# Tuning a minibinder against a phage tail assembly chaperone

The target is a phage tail assembly chaperone protein (E, or 41 or 14) from Burkholderiales, or possibly one domain of it.

Target sequence: METKPNSANIVRQQTGEVRAFSLAHPVRLKDGTTLEVLHLRRPTGGEMRNIEVTGRKPYDLTLQIIEATCGLTRAEADSIDGGDVTALMEIVLPFLESGTGAKQ

Starting binder, 70 residues: SIREAIRRAKEAYRSVRERGARPVLREVQEIAREIIPDFFLEIDEDDEDITEEDVKLIVFAVIFILILNS

The two are predicted to dock like this:
């Protein structure tokens, strides 16, 4: 029997700052469902540590931010339309700067 | 301060049309290093297709990291 309460930890993180973002170009996932709305949240310290700031291409940094903030796999993030990536980053930045994630 | 670093990074991006992508990205890297000393962007001198949109996304990603590492 598995006794780890992993779902409880996930629920606590998911009840934090969630901001909905509607994709202009929905993404068809491998299981046949369609991803239409992303839910943005503040990444944990561990998630931030996993972002490769010494990556090979600067665009890879952007995709890693999206993976961490939206809870997406690499493959899912790779499937998002470039226009949606740009729009998403424009919304994420002011959201964090307005005080929900920023510290002084 | 991180707020000042963010402002400077945004100003550097505004000059991208005049200065080109690589000088702007190098400046943003140096700004980020004031907060995160080990910060490093691999800016490939052979990559000829860094667009203004790419620079925008990269600068925004750097600012995001600065906010979360504050």
């Amino acid at each position: 029997m598995e006794t780890k309460p992993n779902s409880a930890n996930i629920v606590r993180q998911q009840t934090g700052e969630v901001r909905a973002f509607s994709l202009a170009h929905p993404v068809r996932l491998k299981d046949g469902t369609t991803l239409e709305v992303l839910h943005l949240r503040r990444p944990t310290g561990g998630e931030m540590r996993n972002i490769e700031v010494t990556g090979r291409k600067p665009y890879d940094l952007t995709l890693q931010i999206i993976e961490a903030t939206c809870g997406l796999t690499r493959a899912e993030a790779d499937s998002i339309d470039g226009g949606d990536v740009t729009a998403l980053m424009e919304i994420v930045l002011p959201f964090l700067e307005s005080g929900t994630g920023a510290k002084q | 301060s991180i707020r000042e670093a963010i402002r400077r990074a945004k100003e550097a991006y505004r000059s991208v049309r005049e200065r080109g992508a690589r000088p702007v990205l190098r400046e943003v890297q140096e700004i980020a290093r004031e907060i995160i000393p080990d910060f490093f962007l691999e800016i490939d001198e052979d990559d000829e297709d860094i667009t203004e949109e790419d620079v925008k996304l990269i600068v925004f990603a750097v600012i995001f990291i600065l906010i979360l590492n504050s």

The site spans the target's helical residues from Met48 to Thr100, along with loop residues such as Val53, Arg56 and Lys57. All structures here are predicted, and every outcome is computed from them rather than measured. Each trial mutates the baseline, the best binder so far. The first baseline is the starting design, which has no reliably predicted binding position.

## Trial 1: Leu41→Phe

Leu41→Phe, in helix 3, ranks about level with the baseline. The new ring lies against target Pro58, but that contact brings no clear advantage, and the mutation is dropped.

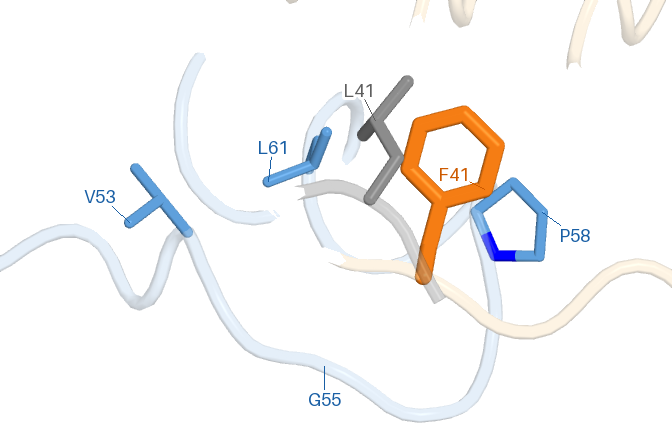
Leu41→Phe near target Val53, Gly55, Pro58 and Leu61, with the old side chain gray, the new one orange and target residues blue. Each close-up shows one of several predicted models, with close polar atoms joined by dashes; the text counts only contacts that most of the models share.

## Trial 2: Glu42→Val + Ile67→Ala

This pair ranks worse. It removes a charge from helix 3 and trims a hydrophobic side chain in helix 4. Neither version docks convincingly, so contacts cannot explain the decline.

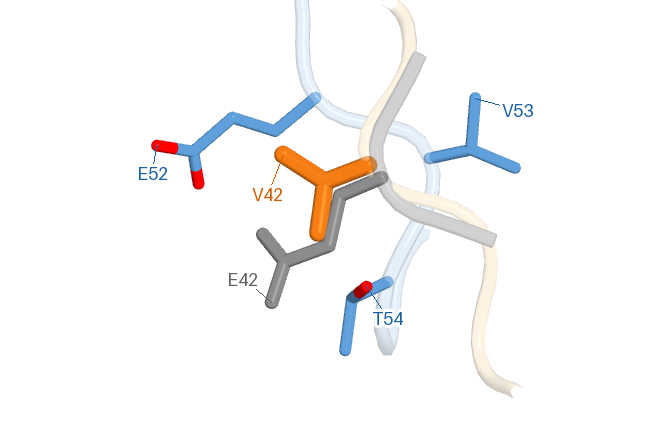
Glu42→Val beside target Glu52, Val53 and Thr54, with the old binder overlaid on the new pose.

## Trial 3: Phe60→Leu + Ile63→Phe

Moving an aromatic ring along helix 4 with these mutations comes out behind in the prediction. The binder's placement stays uncertain, leaving the cause unknown, and the baseline stands.

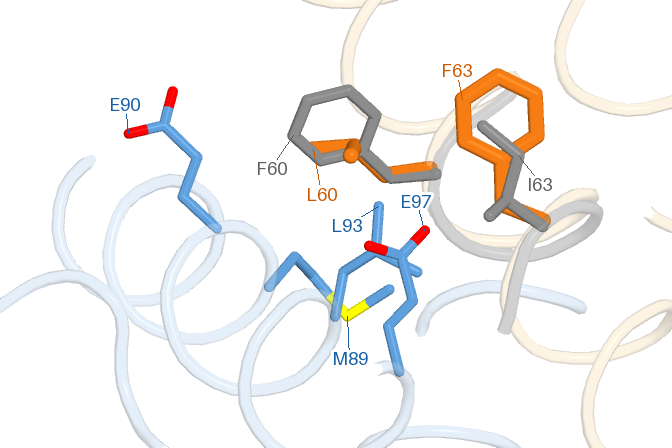
Phe60→Leu + Ile63→Phe near target Met89, Glu90, Leu93 and Glu97.

## Trial 4: Phe40→Ala + Ile65→Val

Shrinking these side chains in helices 3 and 4 leaves the ranking essentially unchanged. There is still no dependable interface to interpret, and neither mutation is kept.

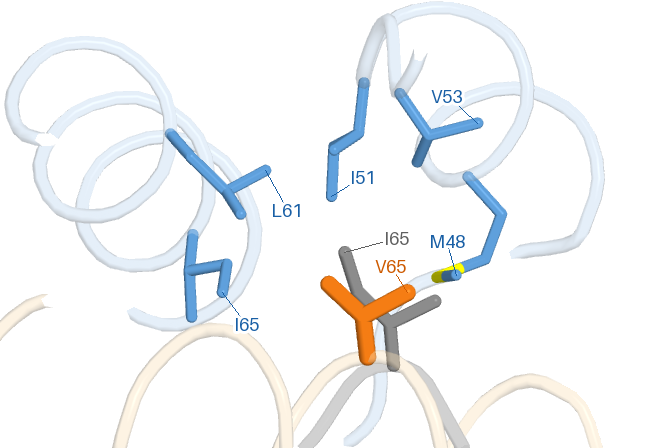
Ile65→Val near target Met48, Ile51, Val53, Leu61 and Ile65.

## Trial 5: Tyr13→Trp + Leu57→Phe

This pair ranks better and becomes the baseline. The binder now has a credible pose, with Phe57 in helix 4 resting against target Pro58, Tyr59, Thr62 and Met89, a largely nonpolar patch suited to a ring. Trp13 in helix 1 makes no consistent contact. That hints at Phe57 as the cause, although the mutations are not tested separately.

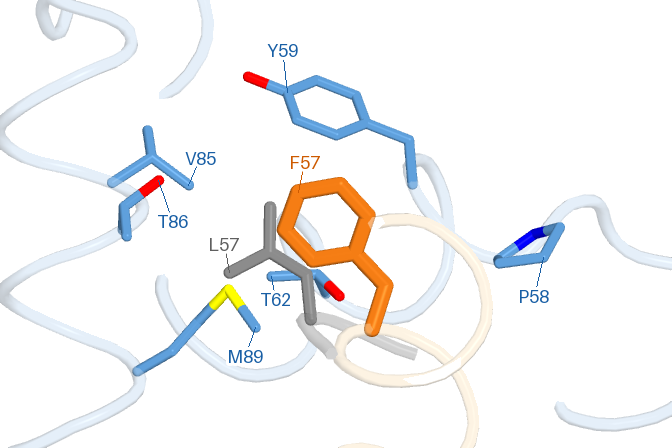
Leu57→Phe among target Pro58, Tyr59, Thr62, Val85, Thr86 and Met89.

## Trial 6: Glu53→Asp + Phe60→Ile

These helix 4 mutations rank worse, and the pose becomes unreliable. In the baseline, Glu53 hydrogen-bonds to target Thr86, while Phe60 covers target Met89 and Leu93. Aspartate may fall short of its partner, and isoleucine may cover the hydrophobic surface less well. Both are discarded.

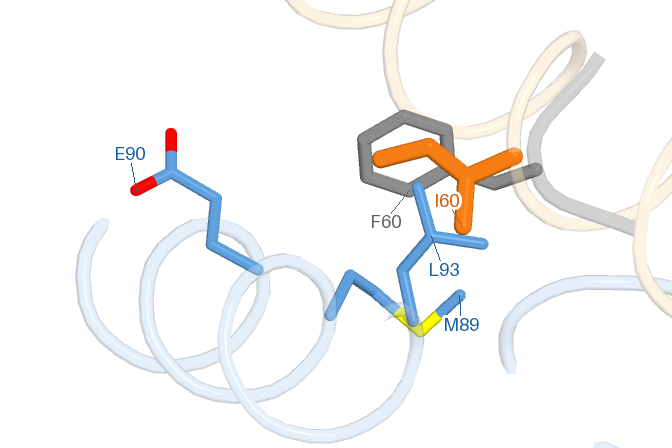
Phe60→Ile near target Met89, Glu90 and Leu93.

## Trial 7: Phe39→Tyr + Leu41→Lys

Together these helix 3 mutations come out ahead in the prediction and are carried forward. Phe39 only grazes target Val53 and Thr54, and Tyr39 similarly brushes target Val53, Arg56 and Pro58. Lys41 gives up leucine's faint contacts with target Val53, Arg56 and Leu61.

The benefit may lie in a shift elsewhere. Binder Trp13 gains packing against target Glu90, binder Ala61 against target Pro58, and binder Phe64 against target Leu61. Meanwhile, binder Glu42 loses its packing and backbone hydrogen bond with target Arg56, and binder Glu53 releases target Thr86.

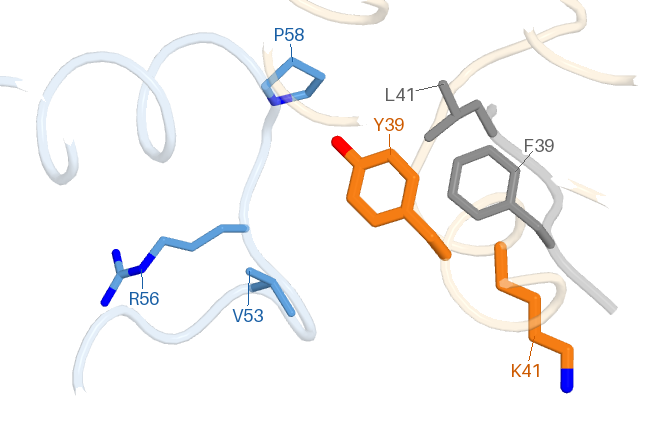
Phe39→Tyr + Leu41→Lys near target Val53, Arg56 and Pro58, with the old binder overlaid on the new pose.

## Trial 8: Phe60→Tyr + Ala61→Met

This helix 4 pair ranks far worse, with no trustworthy pose, and is rejected. Baseline Phe60 nestles among target Thr62, Ile65, Met89 and Leu93, where an added hydroxyl might be buried without a partner. Ala61 already touches target Pro58, so methionine may lack room.

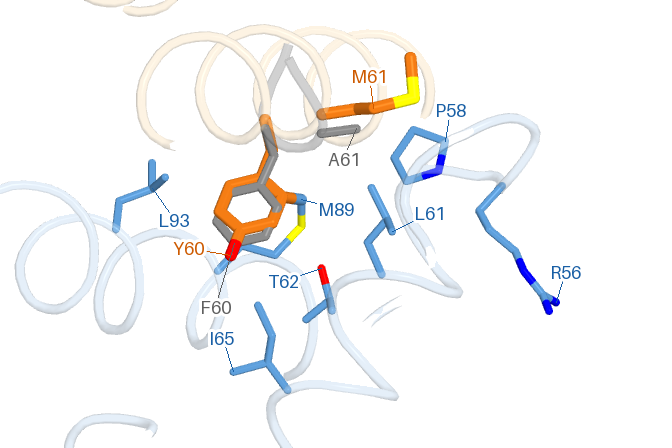
Phe60→Tyr + Ala61→Met near target Arg56, Pro58, Leu61, Thr62, Ile65, Met89 and Leu93.

## Trial 9: Trp13→Asn + Lys56→Gln

The prediction puts this pair behind the baseline. Trp13 lies across target Met89, Glu90 and Leu93, and Lys56 in helix 4 skims target Thr86 and Met89. Neither replacement holds a contact. Losing the broad indole surface is the likelier cost, and a new contact between binder Ala61 and target Leu61 does not make up the difference.

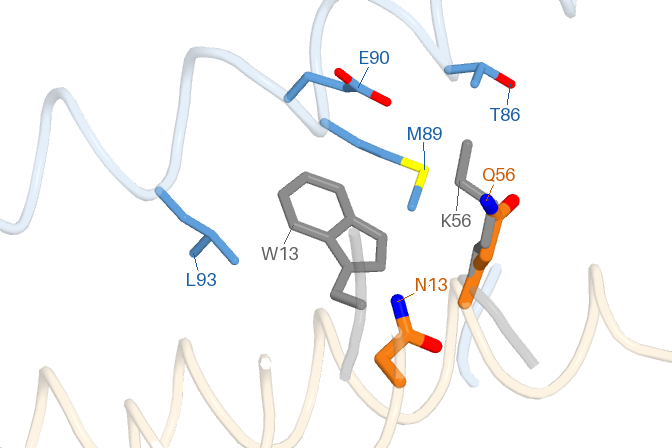
Trp13→Asn + Lys56→Gln near target Thr86, Met89, Glu90 and Leu93.

## Trial 10: Pro23→Glu

Pro23→Glu ranks better and is retained. Neither residue at this helix 2 position steadily touches the target, so the effect is presumably indirect, perhaps through glutamate's greater helix preference.

Elsewhere, binder Tyr39 gains a hydrogen bond to the backbone of target Arg56, and binder Glu42 forms a salt bridge with target Lys57. Binder Phe57 leaves target Pro58, while its backbone hydrogen-bonds to target Thr62.

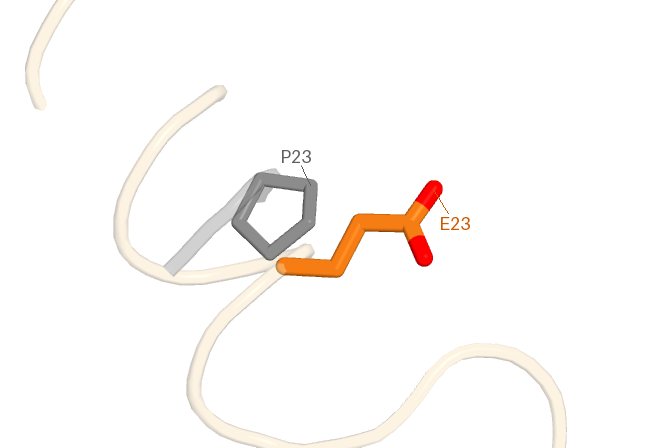
Pro23→Glu, with no target residue close enough to draw.

## Trial 11: Lys56→Ala + Ala61→Val

This combination comes out far behind in the prediction and no longer docks reliably. Baseline Lys56 now packs against target Thr86 and forms a salt bridge with target Glu90, which alanine cannot do. Branched valine may also crowd target Pro58 and Leu61, where Ala61 fits. The baseline stands.

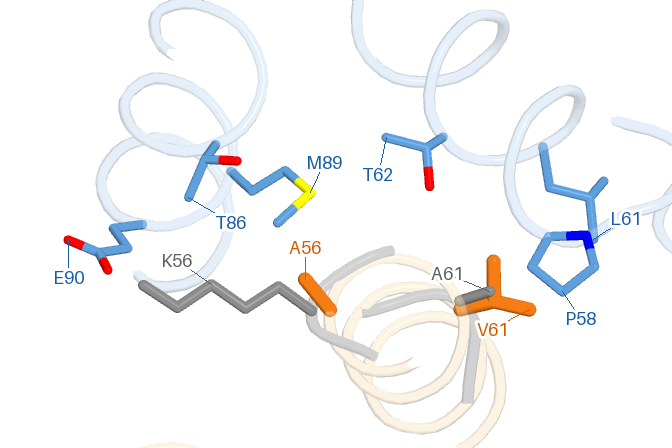
Lys56→Ala + Ala61→Val near target Pro58, Leu61, Thr62, Thr86, Met89 and Glu90.

## Trial 12: Ile63→Leu + Ile65→Val

These helix 4 mutations rank better and join the baseline. Leu63 keeps isoleucine's contact with target Leu93, while Val65 keeps target Val53 but loses target Leu61. Binder Glu42 gains a hydrogen bond to the backbone of target Gly55.

The hydrogen bond to target Thr62 disappears, as does the packing of binder Ala61 on target Leu61 and binder Ile67 on target Thr100. The contacts therefore do not readily explain the gain, though leucine's helix preference may contribute.

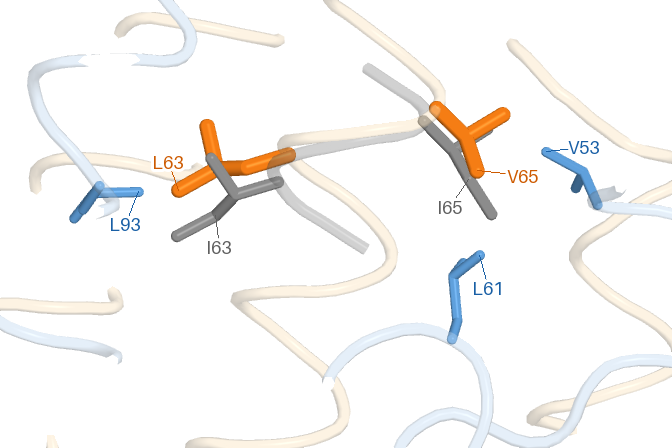
Ile63→Leu + Ile65→Val near target Val53, Leu61 and Leu93.

## Trial 13: Lys10→Asp + Phe57→Val

The pair ranks far worse, leaves the pose uncertain and is dropped. Lys10 in helix 1 packs against target Glu97 and forms a salt bridge with it, so aspartate would bring like charges together. Valine also removes the ring that meets target Tyr59, Thr62 and Met89. This trial alone cannot separate the two effects.

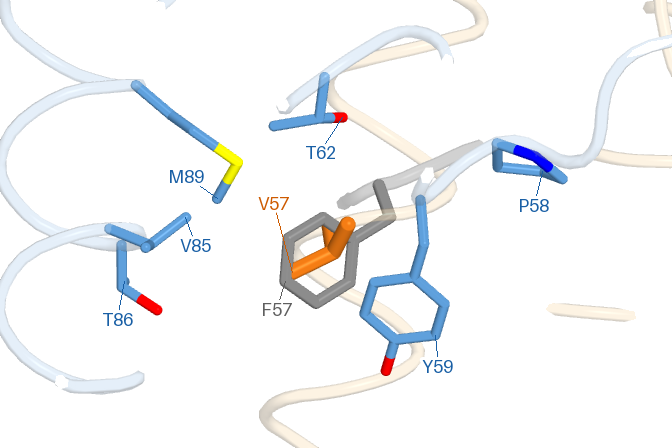
Phe57→Val among target Pro58, Tyr59, Thr62, Val85, Thr86 and Met89.

## Trial 14: Ile58→Arg + Ile67→Val

This helix 4 pair also falls far behind in the prediction. Arg58 still touches target Pro58 but brings a charge to a nonpolar contact, and position 67 trades target Leu96 for the more polar Glu97.

Binder Tyr39 loses target Leu61 and its hydrogen bond to target Arg56, and binder Ile43 loses target Pro58. Helix 3 seems to loosen, which may outweigh binder Phe64's new contact with target Val53. Neither mutation is kept.

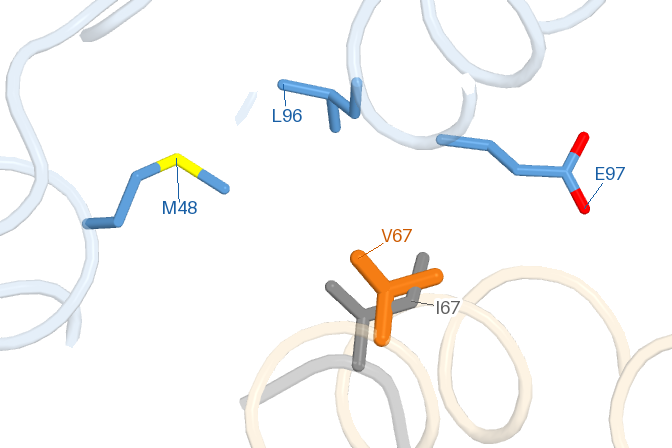
Ile67→Val near target Met48, Leu96 and Glu97.

## Trial 15: Phe57→Val + Phe64→Leu

Replacing both helix 4 rings ranks better and sets a new baseline. Val57 keeps target Tyr59 and Met89, exchanging target Thr62 for Pro58. Leu64 retains target Ile51, Leu61 and Leu96 but gives up target Met48 and Ile65.

Binder Ala61 regains target Leu61 and binder Leu68 reaches target Ile51, although the hydrogen bond to target Gly55 is lost. Smaller side chains may let the helix settle more snugly. Since Val57 is tolerated here, Lys10→Asp becomes the stronger suspect in trial 13.

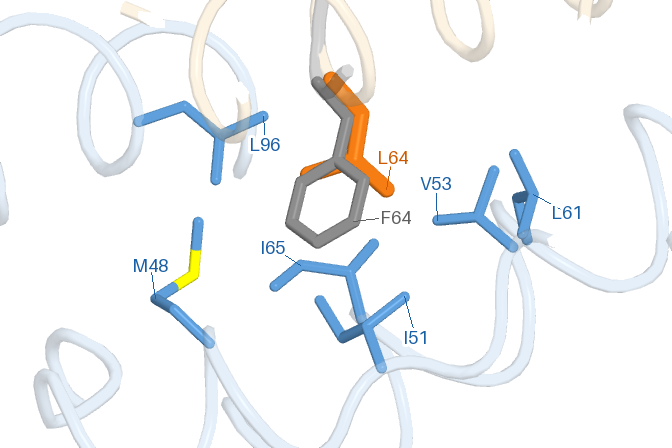
Phe64→Leu among target Met48, Ile51, Val53, Leu61, Ile65 and Leu96.

## Trial 16: Ala61→Leu + Leu68→Ile

These helix 4 mutations rank far worse, with no dependable pose, and are discarded. Leucine may overfill Ala61's space against target Pro58 and Leu61. Isoleucine's different branching could also disturb Leu68's fit against target Met48 and Ile51.

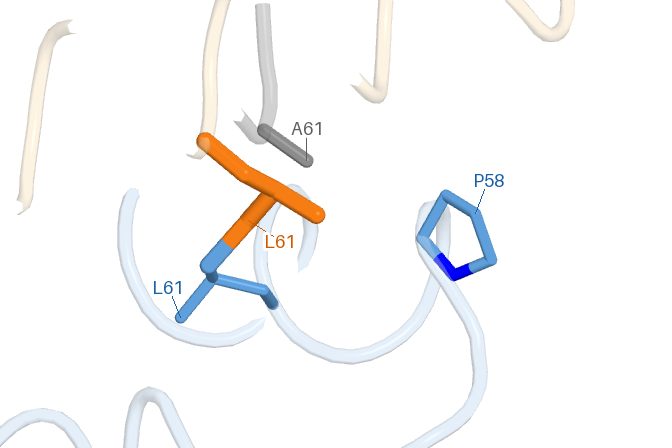
Ala61→Leu beside target Pro58 and Leu61.

## The resulting design

The best design is the one from trial 15. It ranks far better than the start and has a confidently predicted interface. It carries Tyr13→Trp + Pro23→Glu + Phe39→Tyr + Leu41→Lys + Leu57→Val + Ile63→Leu + Phe64→Leu + Ile65→Val.

Final sequence: SIREAIRRAKEAWRSVRERGAREVLREVQEIAREIIPDYFKEIDEDDEDITEEDVKVIVFAVLLVLILNS

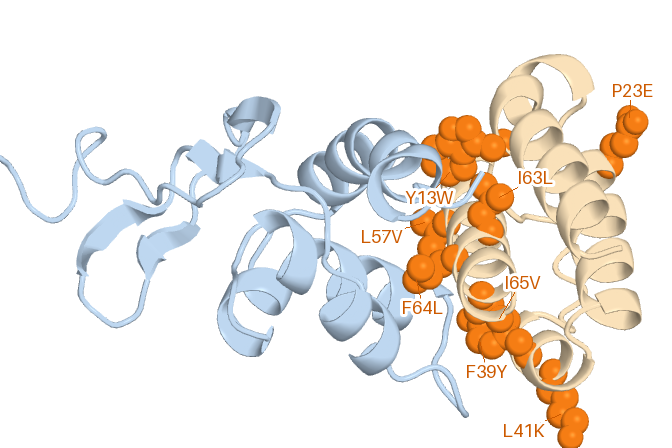
The final complex, with the target pale blue, the binder pale orange and side chains that differ from the start as orange spheres.

## What this target wants from a binder

The predictions favor a hydrophobic face on helix 4, centered on binder Phe60 against target Thr62, Ile65, Met89, Val92, Leu93 and Leu96. Aliphatic side chains at binder positions 57, 58, 63, 64, 65, 67 and 68 extend that face, with a small alanine at 61 against target Pro58 and Leu61.

Around this core, they favor a broad ring at binder position 13, and lysines at 10 and 56 to pair with target Glu97 and Glu90. On helix 3, Tyr39 bonds to the backbone of target Arg56, Glu42 pairs with target Lys57, and Ile43 rests on target Pro58. Away from the interface, glutamate is preferred to proline at binder position 23.

The changes to avoid in the binder are replacing Phe60 or Trp13, enlarging Ala61, shortening Ile67, charging position 58, and removing Lys10 or Lys56. Each was tested only alongside another mutation, so these warnings are inferences from the predicted contacts and rankings.